Mutating an antibody Fv against a DUF4268 domain-containing protein

The target is a DUF4268 domain-containing protein from Chloroflexota, possibly a single domain of it: MNSTSFFRELPAATRPHLSTELRKFRSETRSWLAQLYYTDARLHYEVWNLGEHRGKMEIGLHFESRDRTTNDRYLAGFQRHMIEVKAKLGEDWEAEPWEKGWTKVYATIEREAFTEDYLERVARQLAGAMAVLQPIFEDVQMNRVASTTARTRRR

The starting Fv, with its heavy chain (HC) and light chain (LC) each numbered sequentially, is: VH: QVQLPESGPRLVKPSETLSLTCSVSGESVSSSKDVWTWIRQHPGKGLEWIGNILNPDHTFYSPSLKTRLTISIDTSKNQFYLRLNSATAADTAVYYCARAELTRDENGVLSYRIDVWGQGTTVTVSS VL: DIVMTQSPLSLPVTPGEPASISCRSSQSLLSDDGNTYLDWYLQKPGQSPQLLIYLVSKRFSGVPDRFSGSGSGTYFTLKISRVEAEDVGVYYCMQDNDAFFTFGQGTKVEIK

This is the structural model for those sequences.
Amino acid sequence: MNSTSFFRELPAATRPHLSTELRKFRSETRSWLAQLYYTDARLHYEVWNLGEHRGKMEIGLHFESRDRTTNDRYLAGFQRHMIEVKAKLGEDWEAEPWEKGWTKVYATIEREAFTEDYLERVARQLAGAMAVLQPIFEDVQMNRVASTTARTRRR
Amino acid sequence: QVQLPESGPRLVKPSETLSLTCSVSGESVSSSKDVWTWIRQHPGKGLEWIGNILNPDHTFYSPSLKTRLTISIDTSKNQFYLRLNSATAADTAVYYCARAELTRDENGVLSYRIDVWGQGTTVTVSS
Amino acid sequence: DIVMTQSPLSLPVTPGEPASISCRSSQSLLSDDGNTYLDWYLQKPGQSPQLLIYLVSKRFSGVPDRFSGSGSGTYFTLKISRVEAEDVGVYYCMQDNDAFFTFGQGTKVEIK
């Protein structure tokens, strides 16, 4: 299949590997990108093609809110859970700042030819990541680490 | 603030390669899903899209130019480039680089927006 | 190849009056996801272009309420409810098809 079909089909291919509660996501796709989210599209799971010269794809949970404090709060929450994340998903998973004040929890995987078999394998990896990361995300969301810093007038 | 100055020779001889550089400040050309854009405007004419680049493997070229066109990125210099081979007088134009930001609206609809433009540079193709 | 055709190509206006610009595409701009990626840009004299409207009808940050966009399928309209002297320039529609862009020819708006 071509790149457009691969990313367009990935959300639907991922859904059967999720519990009933986790199947209720919305998605957006481009020929090199798929994003999946539950309530806020800026706080989303993503698979994207890093290019043939890198030979990699990225799988991750991205915190792309316009409010940097929100992004930093989710990053800090996940940093406290990274031993569990690495134990369940692999040692190559990282939680770190990104460009534009965004933050993320992610890994890279090998990019292969866009076959039905590769689609199914990436779909299972994405579903596995969602099963591990979403409970942590919801825990951070519900138990919010209150900022004790001085009030800021701006972002 | 993102800024996108264009640079390169203002005069190009027919049959030679038209080469331009866009120097990006305020954002990395390689770390987001934004697309980096070349657009030109012929004297007294409208805007013509030339091409887009996300990364070396994801280039998007205007069908009318694609046989002569190369757009590339240098991440270490934070620049992207336009090369247009076999230049003719018909390539005389003001050339813009721009950013097309990939972002969402309030309803979560994902779209590109060409929200930052360079100042433009005039290239003349003449003997 | 998607072709974008604007009408009129030249639009003389009187300040305080409404103005309307149309844009037609050679094929439907309705994407498989149900969205339409149609934008409007303004190039004021001596300036680089600037974004006015995206996703058919959404005003970009800082764009006055007098600008509105509408349309679907192959036919789209930009309206200015009360033209001001600062609105002169060339207006372009643009379509986005998975990062392949196409501009219309432009509509030059000028004071009578």

All structures and binding effects here are computed predictions that would need testing at the bench.

Trial 1. The predicted outcome of HC S28R is no real change in binding. Neither the serine nor the arginine at this CDR-H1 position keeps a lasting contact with the target, so the added charge appears to have no partner. Farther away, HC Leu110 gains a backbone hydrogen bond to the target's Arg30, without evident benefit. The starting Fv remains the parent sequence.

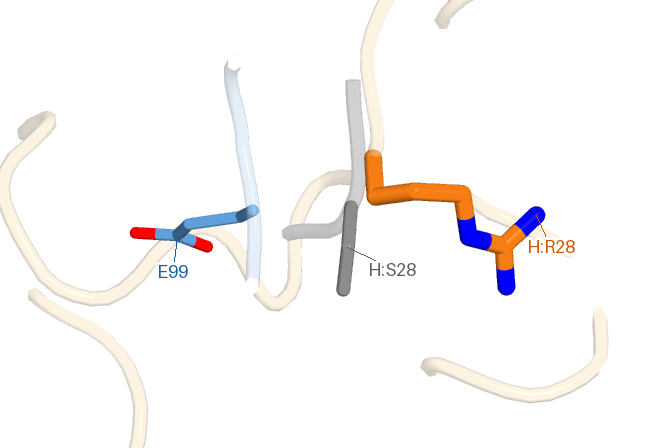
HC S28R near target Glu99, with the old side chain in gray, the new one in orange and target residues in blue. Only one of the repeated predictions is pictured each time, with dashes for its possible hydrogen bonds; the text goes by what most predictions agree on, which may be fewer bonds.

Trial 2. If HC N55D is introduced, binding is expected to stay about the same. The CDR-H2 asparagine has no consistent partner, while the similarly sized aspartate rests against the target's loop residue His53. That contact may be too modest to matter, or may be offset by the cost of bringing a charge into the interface. The mutation is not kept.

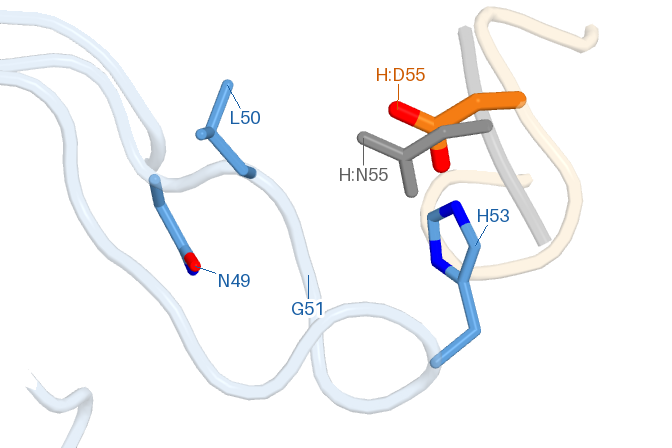
HC N55D with target Asn49, Leu50, Gly51 and His53.

Trial 3. Per the model, HC E27K, S32W and L110H together probably lower affinity sharply. The variant cannot be placed reliably on the target, so we have only the old contacts to reason from. HC Glu27 forms a salt bridge with target Lys100, which a lysine would be likely to repel. HC Ser32 lies just within reach of target Trp48, Trp98 and Lys100, where an indole may not fit, and HC Leu110 grazes the strand around target Arg30. Any of these mutations could be responsible, and all are dropped.

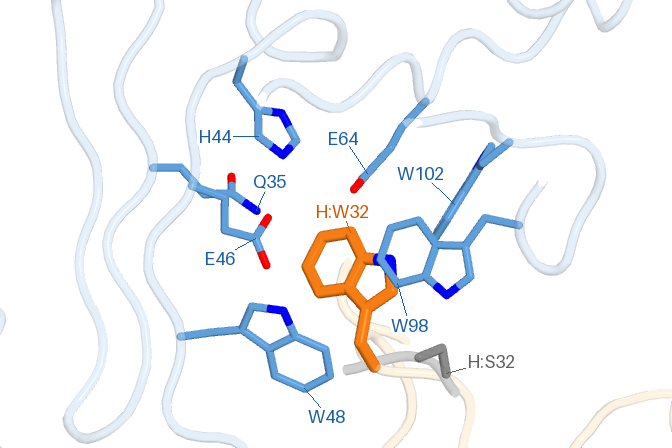
HC S32W, laid onto the parent's pose, with target Gln35, His44, Glu46, Trp48, Glu64, Trp98 and Trp102.

Trial 4. Following HC H58I, the Fv is predicted to bind more tightly. The CDR-H2 histidine lies against the target's Trp32 and Asn49, whereas isoleucine keeps only Asn49. The backbone hydrogen bond from HC Leu110 to target Arg30 also appears, but it did so in trial 1 with no gain. The contacts therefore explain little, though a branched, nonpolar side chain may be cheaper to bury here than an imidazole. This variant becomes the parent sequence.

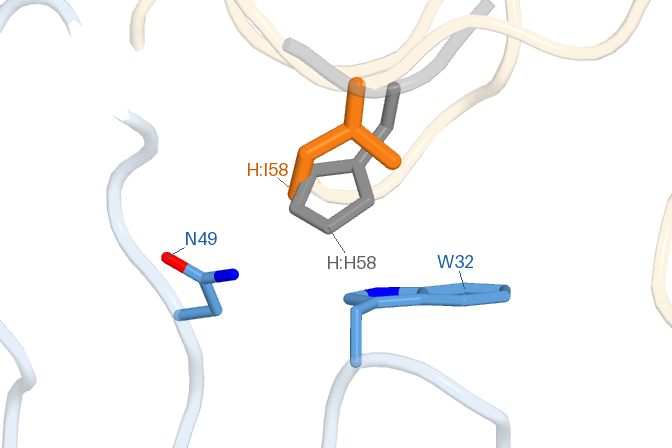
HC H58I with target Trp32 and Asn49.

Trial 5. The computed outcome of HC R104F is essentially unchanged binding. In the parent, this CDR-H3 arginine makes a salt bridge with target Glu28, hydrogen bonds to Gln35 and touches Ala41. Phenylalanine gives up the polar interactions, lies against Ala41, Arg42 and His44, and hydrogen bonds to Arg42 through its backbone. HC Ser32 meanwhile loses a hydrogen bond to target Glu99. It looks like an even trade of polar contacts for packing, and the parent sequence stays.

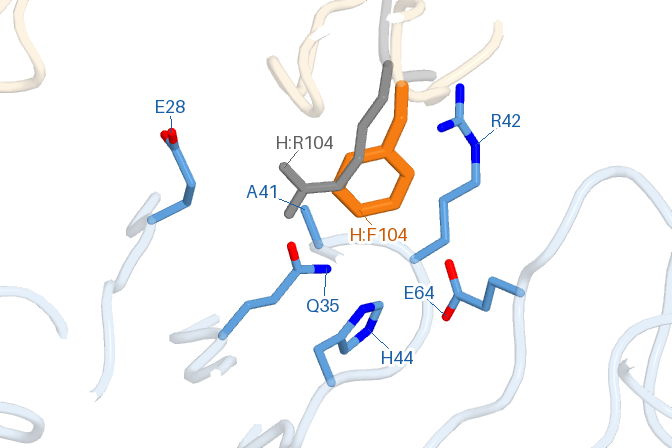
HC R104F with target Glu28, Gln35, Ala41, Arg42, His44 and Glu64.

Trial 6. If HC D34Y and L54W are introduced, the prediction is severely impaired binding. No trustworthy binding mode emerges. Tyrosine cannot reproduce the salt bridge from HC Asp34 to target Lys100, and HC Leu54 already sits against target Trp32, perhaps leaving no room for a tryptophan. Lost charge pairing and crowding are both plausible, and this pair cannot separate them. Neither mutation is kept.

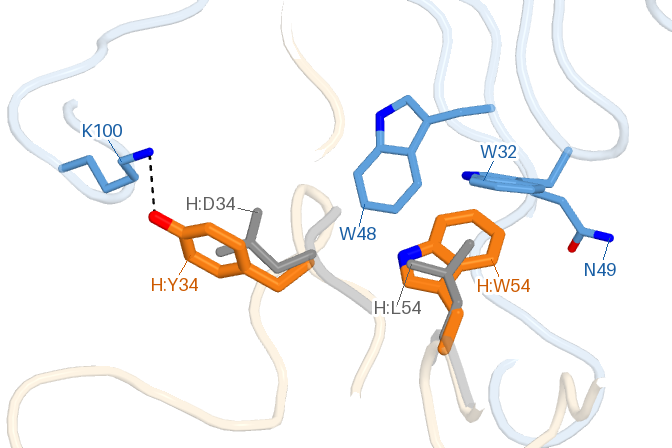
HC L54W and D34Y with target Trp32, Trp48, Asn49 and Lys100.

Trial 7. Per the model, HC S32E, D34Y and I58V probably cost a great deal of affinity. Again the docking is too uncertain to read new contacts. HC Ser32 hydrogen bonds to target Glu99, so a glutamate there would bring like charges together. D34Y removes the acidic partner of target Lys100, and valine shortens the side chain that meets target Asn49. D34Y is shared with trial 6, which makes it a suspect, but it is never tested alone. The parent sequence is unchanged.

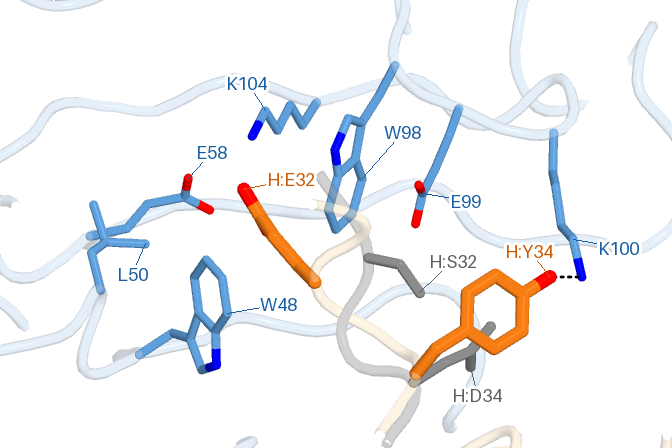
HC S32E and D34Y with target Trp48, Leu50, Glu58, Trp98, Glu99, Lys100 and Lys104.

Trial 8. Following HC K33R, HC R104F and LC D33N, the Fv is expected to hold the target more tightly. HC Arg33 keeps the lysine's salt bridges to target Glu46 and Glu64, exchanges packing against Glu46 and Trp48 for Trp102, and adds a hydrogen bond to His62. A broad, flat guanidinium is well suited to such a mix of acids and aromatics. HC Phe104 settles against target Gln35, Ala41 and Arg42, giving up the arginine's salt bridge to Glu28. That glutamate now hydrogen bonds to LC Asn33, where the aspartate had no stable contact. Elsewhere, HC Arg99 no longer sits close to the like charge of target Lys100, and HC Asp57 loses contact with target Glu52. Since R104F alone is neutral, the gain presumably needs at least one of the other mutations. All three enter the parent sequence.

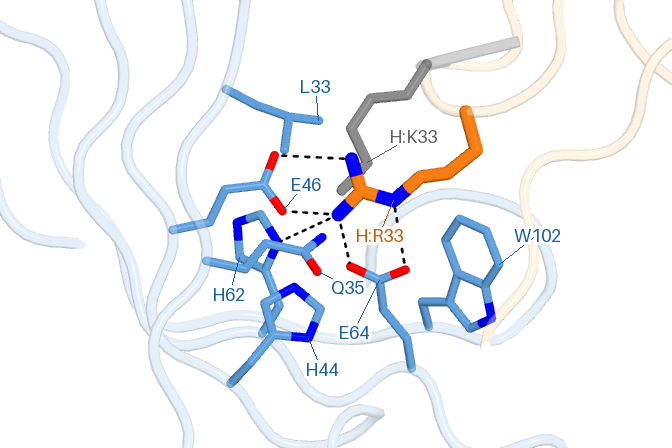
HC K33R with target Leu33, Gln35, His44, Glu46, His62, Glu64 and Trp102.

Trial 9. The modelled outcome of HC V109K with LC D32K is a loss of binding. HC residue 109 only brushes target Glu28, whether it is valine or lysine. In CDR-L1, however, the salt bridge from Asp32 to target Arg8 gives way to a lysine close to that same arginine. This charge reversal is the likelier cause, although it is not isolated. Both mutations are discarded.

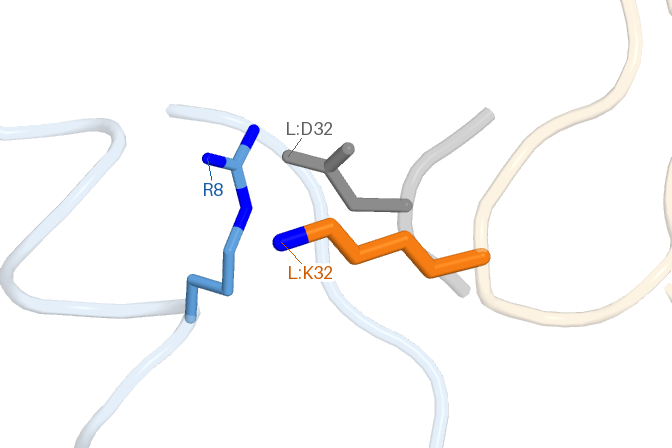
LC D32K with target Arg8.

Trial 10. If HC S32Y, HC S111D and LC D98Y are introduced, binding is predicted to be much weaker. HC Tyr32 reaches target Trp48, Trp98 and Trp102 and hydrogen bonds to Glu46, but keeps only the backbone bond to Glu99. LC Tyr98 spreads over target Thr4, Arg8, Thr29 and Arg30, with a backbone bond to Ser31 replacing the aspartate's hydrogen bonds. HC residue 111 stays marginal to target Arg30. HC Arg33 loses its bond to target His62, and HC Glu101 replaces HC Glu27 as a partner of target Lys100. The tyrosines touch more of the target, but may do so by disturbing better-fitting polar interactions. None of the mutations is carried forward.

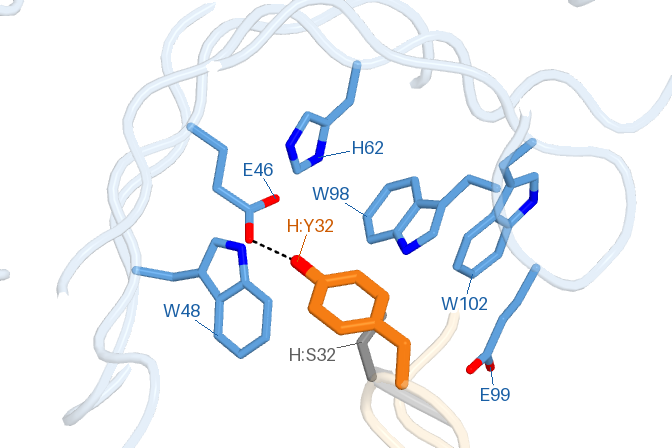
HC S32Y with target Glu46, Trp48, His62, Trp98, Glu99 and Trp102.

Trial 11. Per the model, HC P56S with LC S31R probably boosts affinity. Neither original residue engages the target consistently. HC Ser56 now touches target Leu50, perhaps because removing the proline lets CDR-H2 adjust. LC Arg31 ends up near target Arg30, an apparently unfavorable pairing. The switch from HC Glu27 to HC Glu101 at target Lys100 recurs, but it also accompanied the loss in trial 10. The contacts do not settle where the gain comes from, and both mutations join the parent sequence.

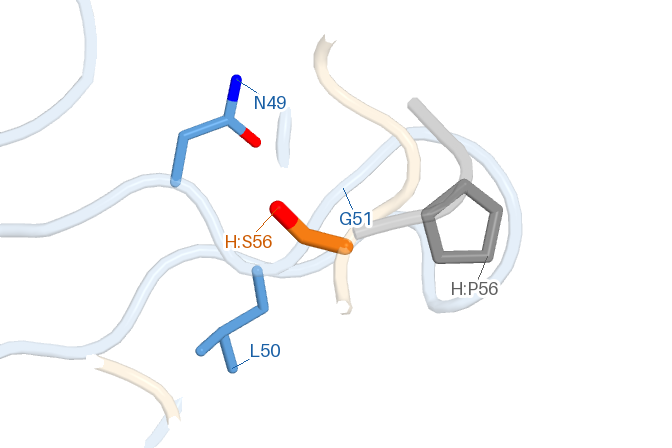
HC P56S, with the old Fv laid onto the new pose, beside target Asn49, Leu50 and Gly51.

Trial 12. Following HC S31Q, the Fv is predicted to bind about as tightly as the parent sequence. The serine's hydrogen bond to target Glu99 is replaced by a backbone bond to Trp98. HC Ser32 loses its own backbone bond to target Glu99, and HC Glu27 comes near that acid. The site seems to absorb this rearrangement, and the serine stays.

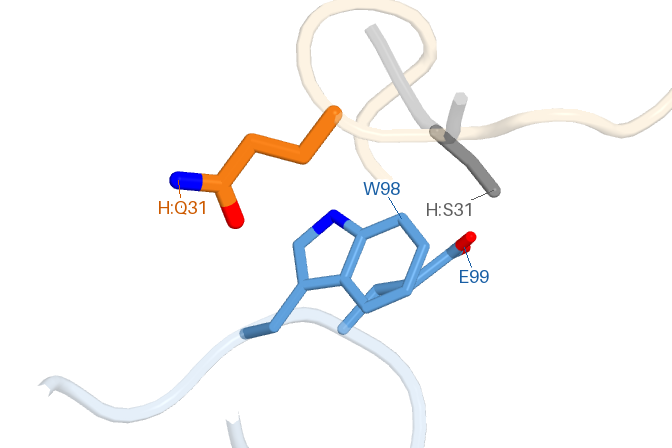
HC S31Q, with the old Fv laid onto the new pose, beside target Trp98 and Glu99.

Trial 13. The predicted outcome of HC S32A is a gain in binding. Alanine loses the hydroxyl's hydrogen bond to target Glu99 but keeps the backbone bond, and it nestles against Trp98 as well as Trp48. HC Asn55 now meets target Trp32 and Trp48 and hydrogen bonds to the Asn49 backbone, while the contacts from HC Ser56 to target Leu50 and from LC Tyr37 to target Glu28 lapse. A small nonpolar group appears to suit this aromatic niche. That would also fit the poor results with tryptophan, glutamate and tyrosine here, though each came with other mutations. S32A is taken into the parent sequence.

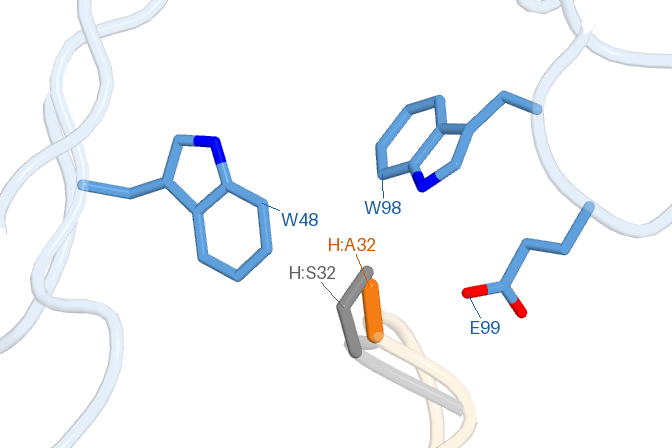
HC S32A with target Trp48, Trp98 and Glu99.

Trial 14. If HC S31L and V35L are introduced, no real change in binding is expected. HC Leu31 leans against target Glu99 and Lys100 where the serine hydrogen bonded to them, and HC residue 35 stays out of steady contact. HC Arg33 trades target Trp102 for hydrogen bonds to His44 and His62, while HC Ala32 loses target Trp98. As in trial 12, position 31 seems tolerant. The parent sequence is retained.

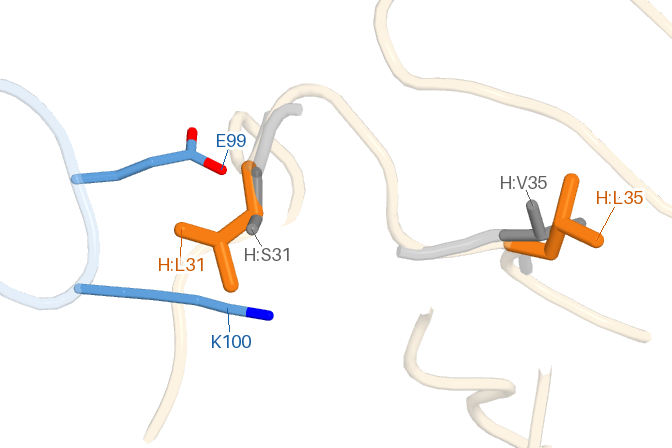
HC S31L and V35L with target Glu99 and Lys100.

Trial 15. Per the model, HC I58D, E106Y and Y112W probably lower affinity. HC Ile58 fits against target Asn49 and Gly51, whereas the aspartate only skims Trp32 and Asn49. HC Trp112 contacts target Trp32 without the tyrosine's hydrogen bond, and HC residue 106 remains peripheral, near target Arg42. HC Asn55 also loses the contacts it gained in trial 13. A looser CDR-H2 is a reasonable explanation, consistent with a nonpolar preference at position 58, but the other mutations may contribute. The set is not kept.

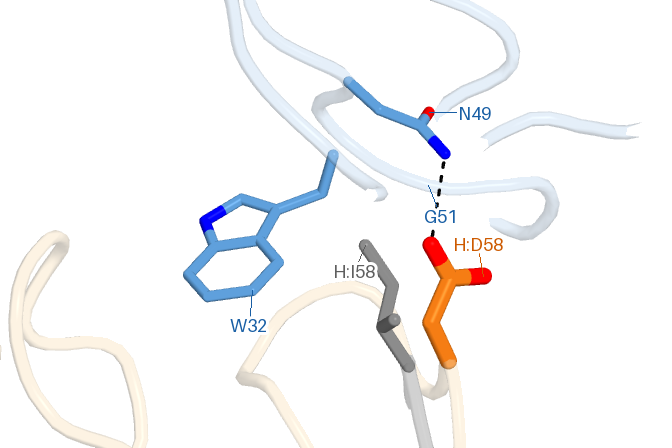
HC I58D with target Trp32, Asn49 and Gly51.

The best design is the one from trial 13, carrying HC S32A, K33R, P56S, H58I and R104F with LC S31R and D33N. Its interface is modelled with confidence, and it is predicted to bind far better than the starting Fv.

Its sequence is: VH: QVQLPESGPRLVKPSETLSLTCSVSGESVSSARDVWTWIRQHPGKGLEWIGNILNSDITFYSPSLKTRLTISIDTSKNQFYLRLNSATAADTAVYYCARAELTFDENGVLSYRIDVWGQGTTVTVSS VL: DIVMTQSPLSLPVTPGEPASISCRSSQSLLRDNGNTYLDWYLQKPGQSPQLLIYLVSKRFSGVPDRFSGSGSGTYFTLKISRVEAEDVGVYYCMQDNDAFFTFGQGTKVEIK

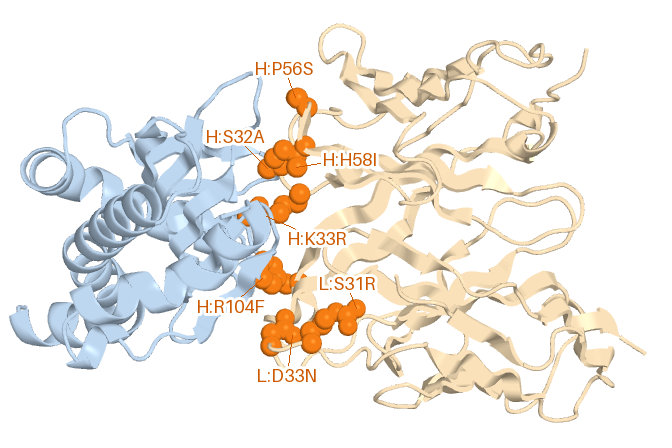
The final complex, with the target in pale blue, the Fv in pale orange and the side chains that differ from the start as orange spheres.

For this target, the predictions favor a CDR-H1 closely matched in size and charge. They point to a small residue at HC 32 against target Trp48 and Trp98, a basic one at HC 33 for Glu46 and Glu64, and acids at HC 27 and 34, joined by HC Glu101, around Lys100. In CDR-H2 they favor isoleucine at HC 58 beside target Asn49 and Gly51, with HC Asp57 bonding to the following loop. Target Trp32 is surrounded by HC Leu54, Asn55, Leu102 and Tyr112. On the light chain, the favored designs keep Asp32, which can pair with target Arg8, a neutral hydrogen-bonding Asn33 at target Glu28, and Asp98 at target Ser31. HC 28 and 31 look permissive, and HC 104 accepts arginine or phenylalanine.

The predictions argue against bulk or charge at HC 32, an acid at HC 58, larger aromatics at HC 54 or LC 98, and removing the acids that face target Lys100 and Arg8. These cautions come from combined mutations, so they are less certain than the predicted gains from HC H58I and S32A, each of which is tested alone.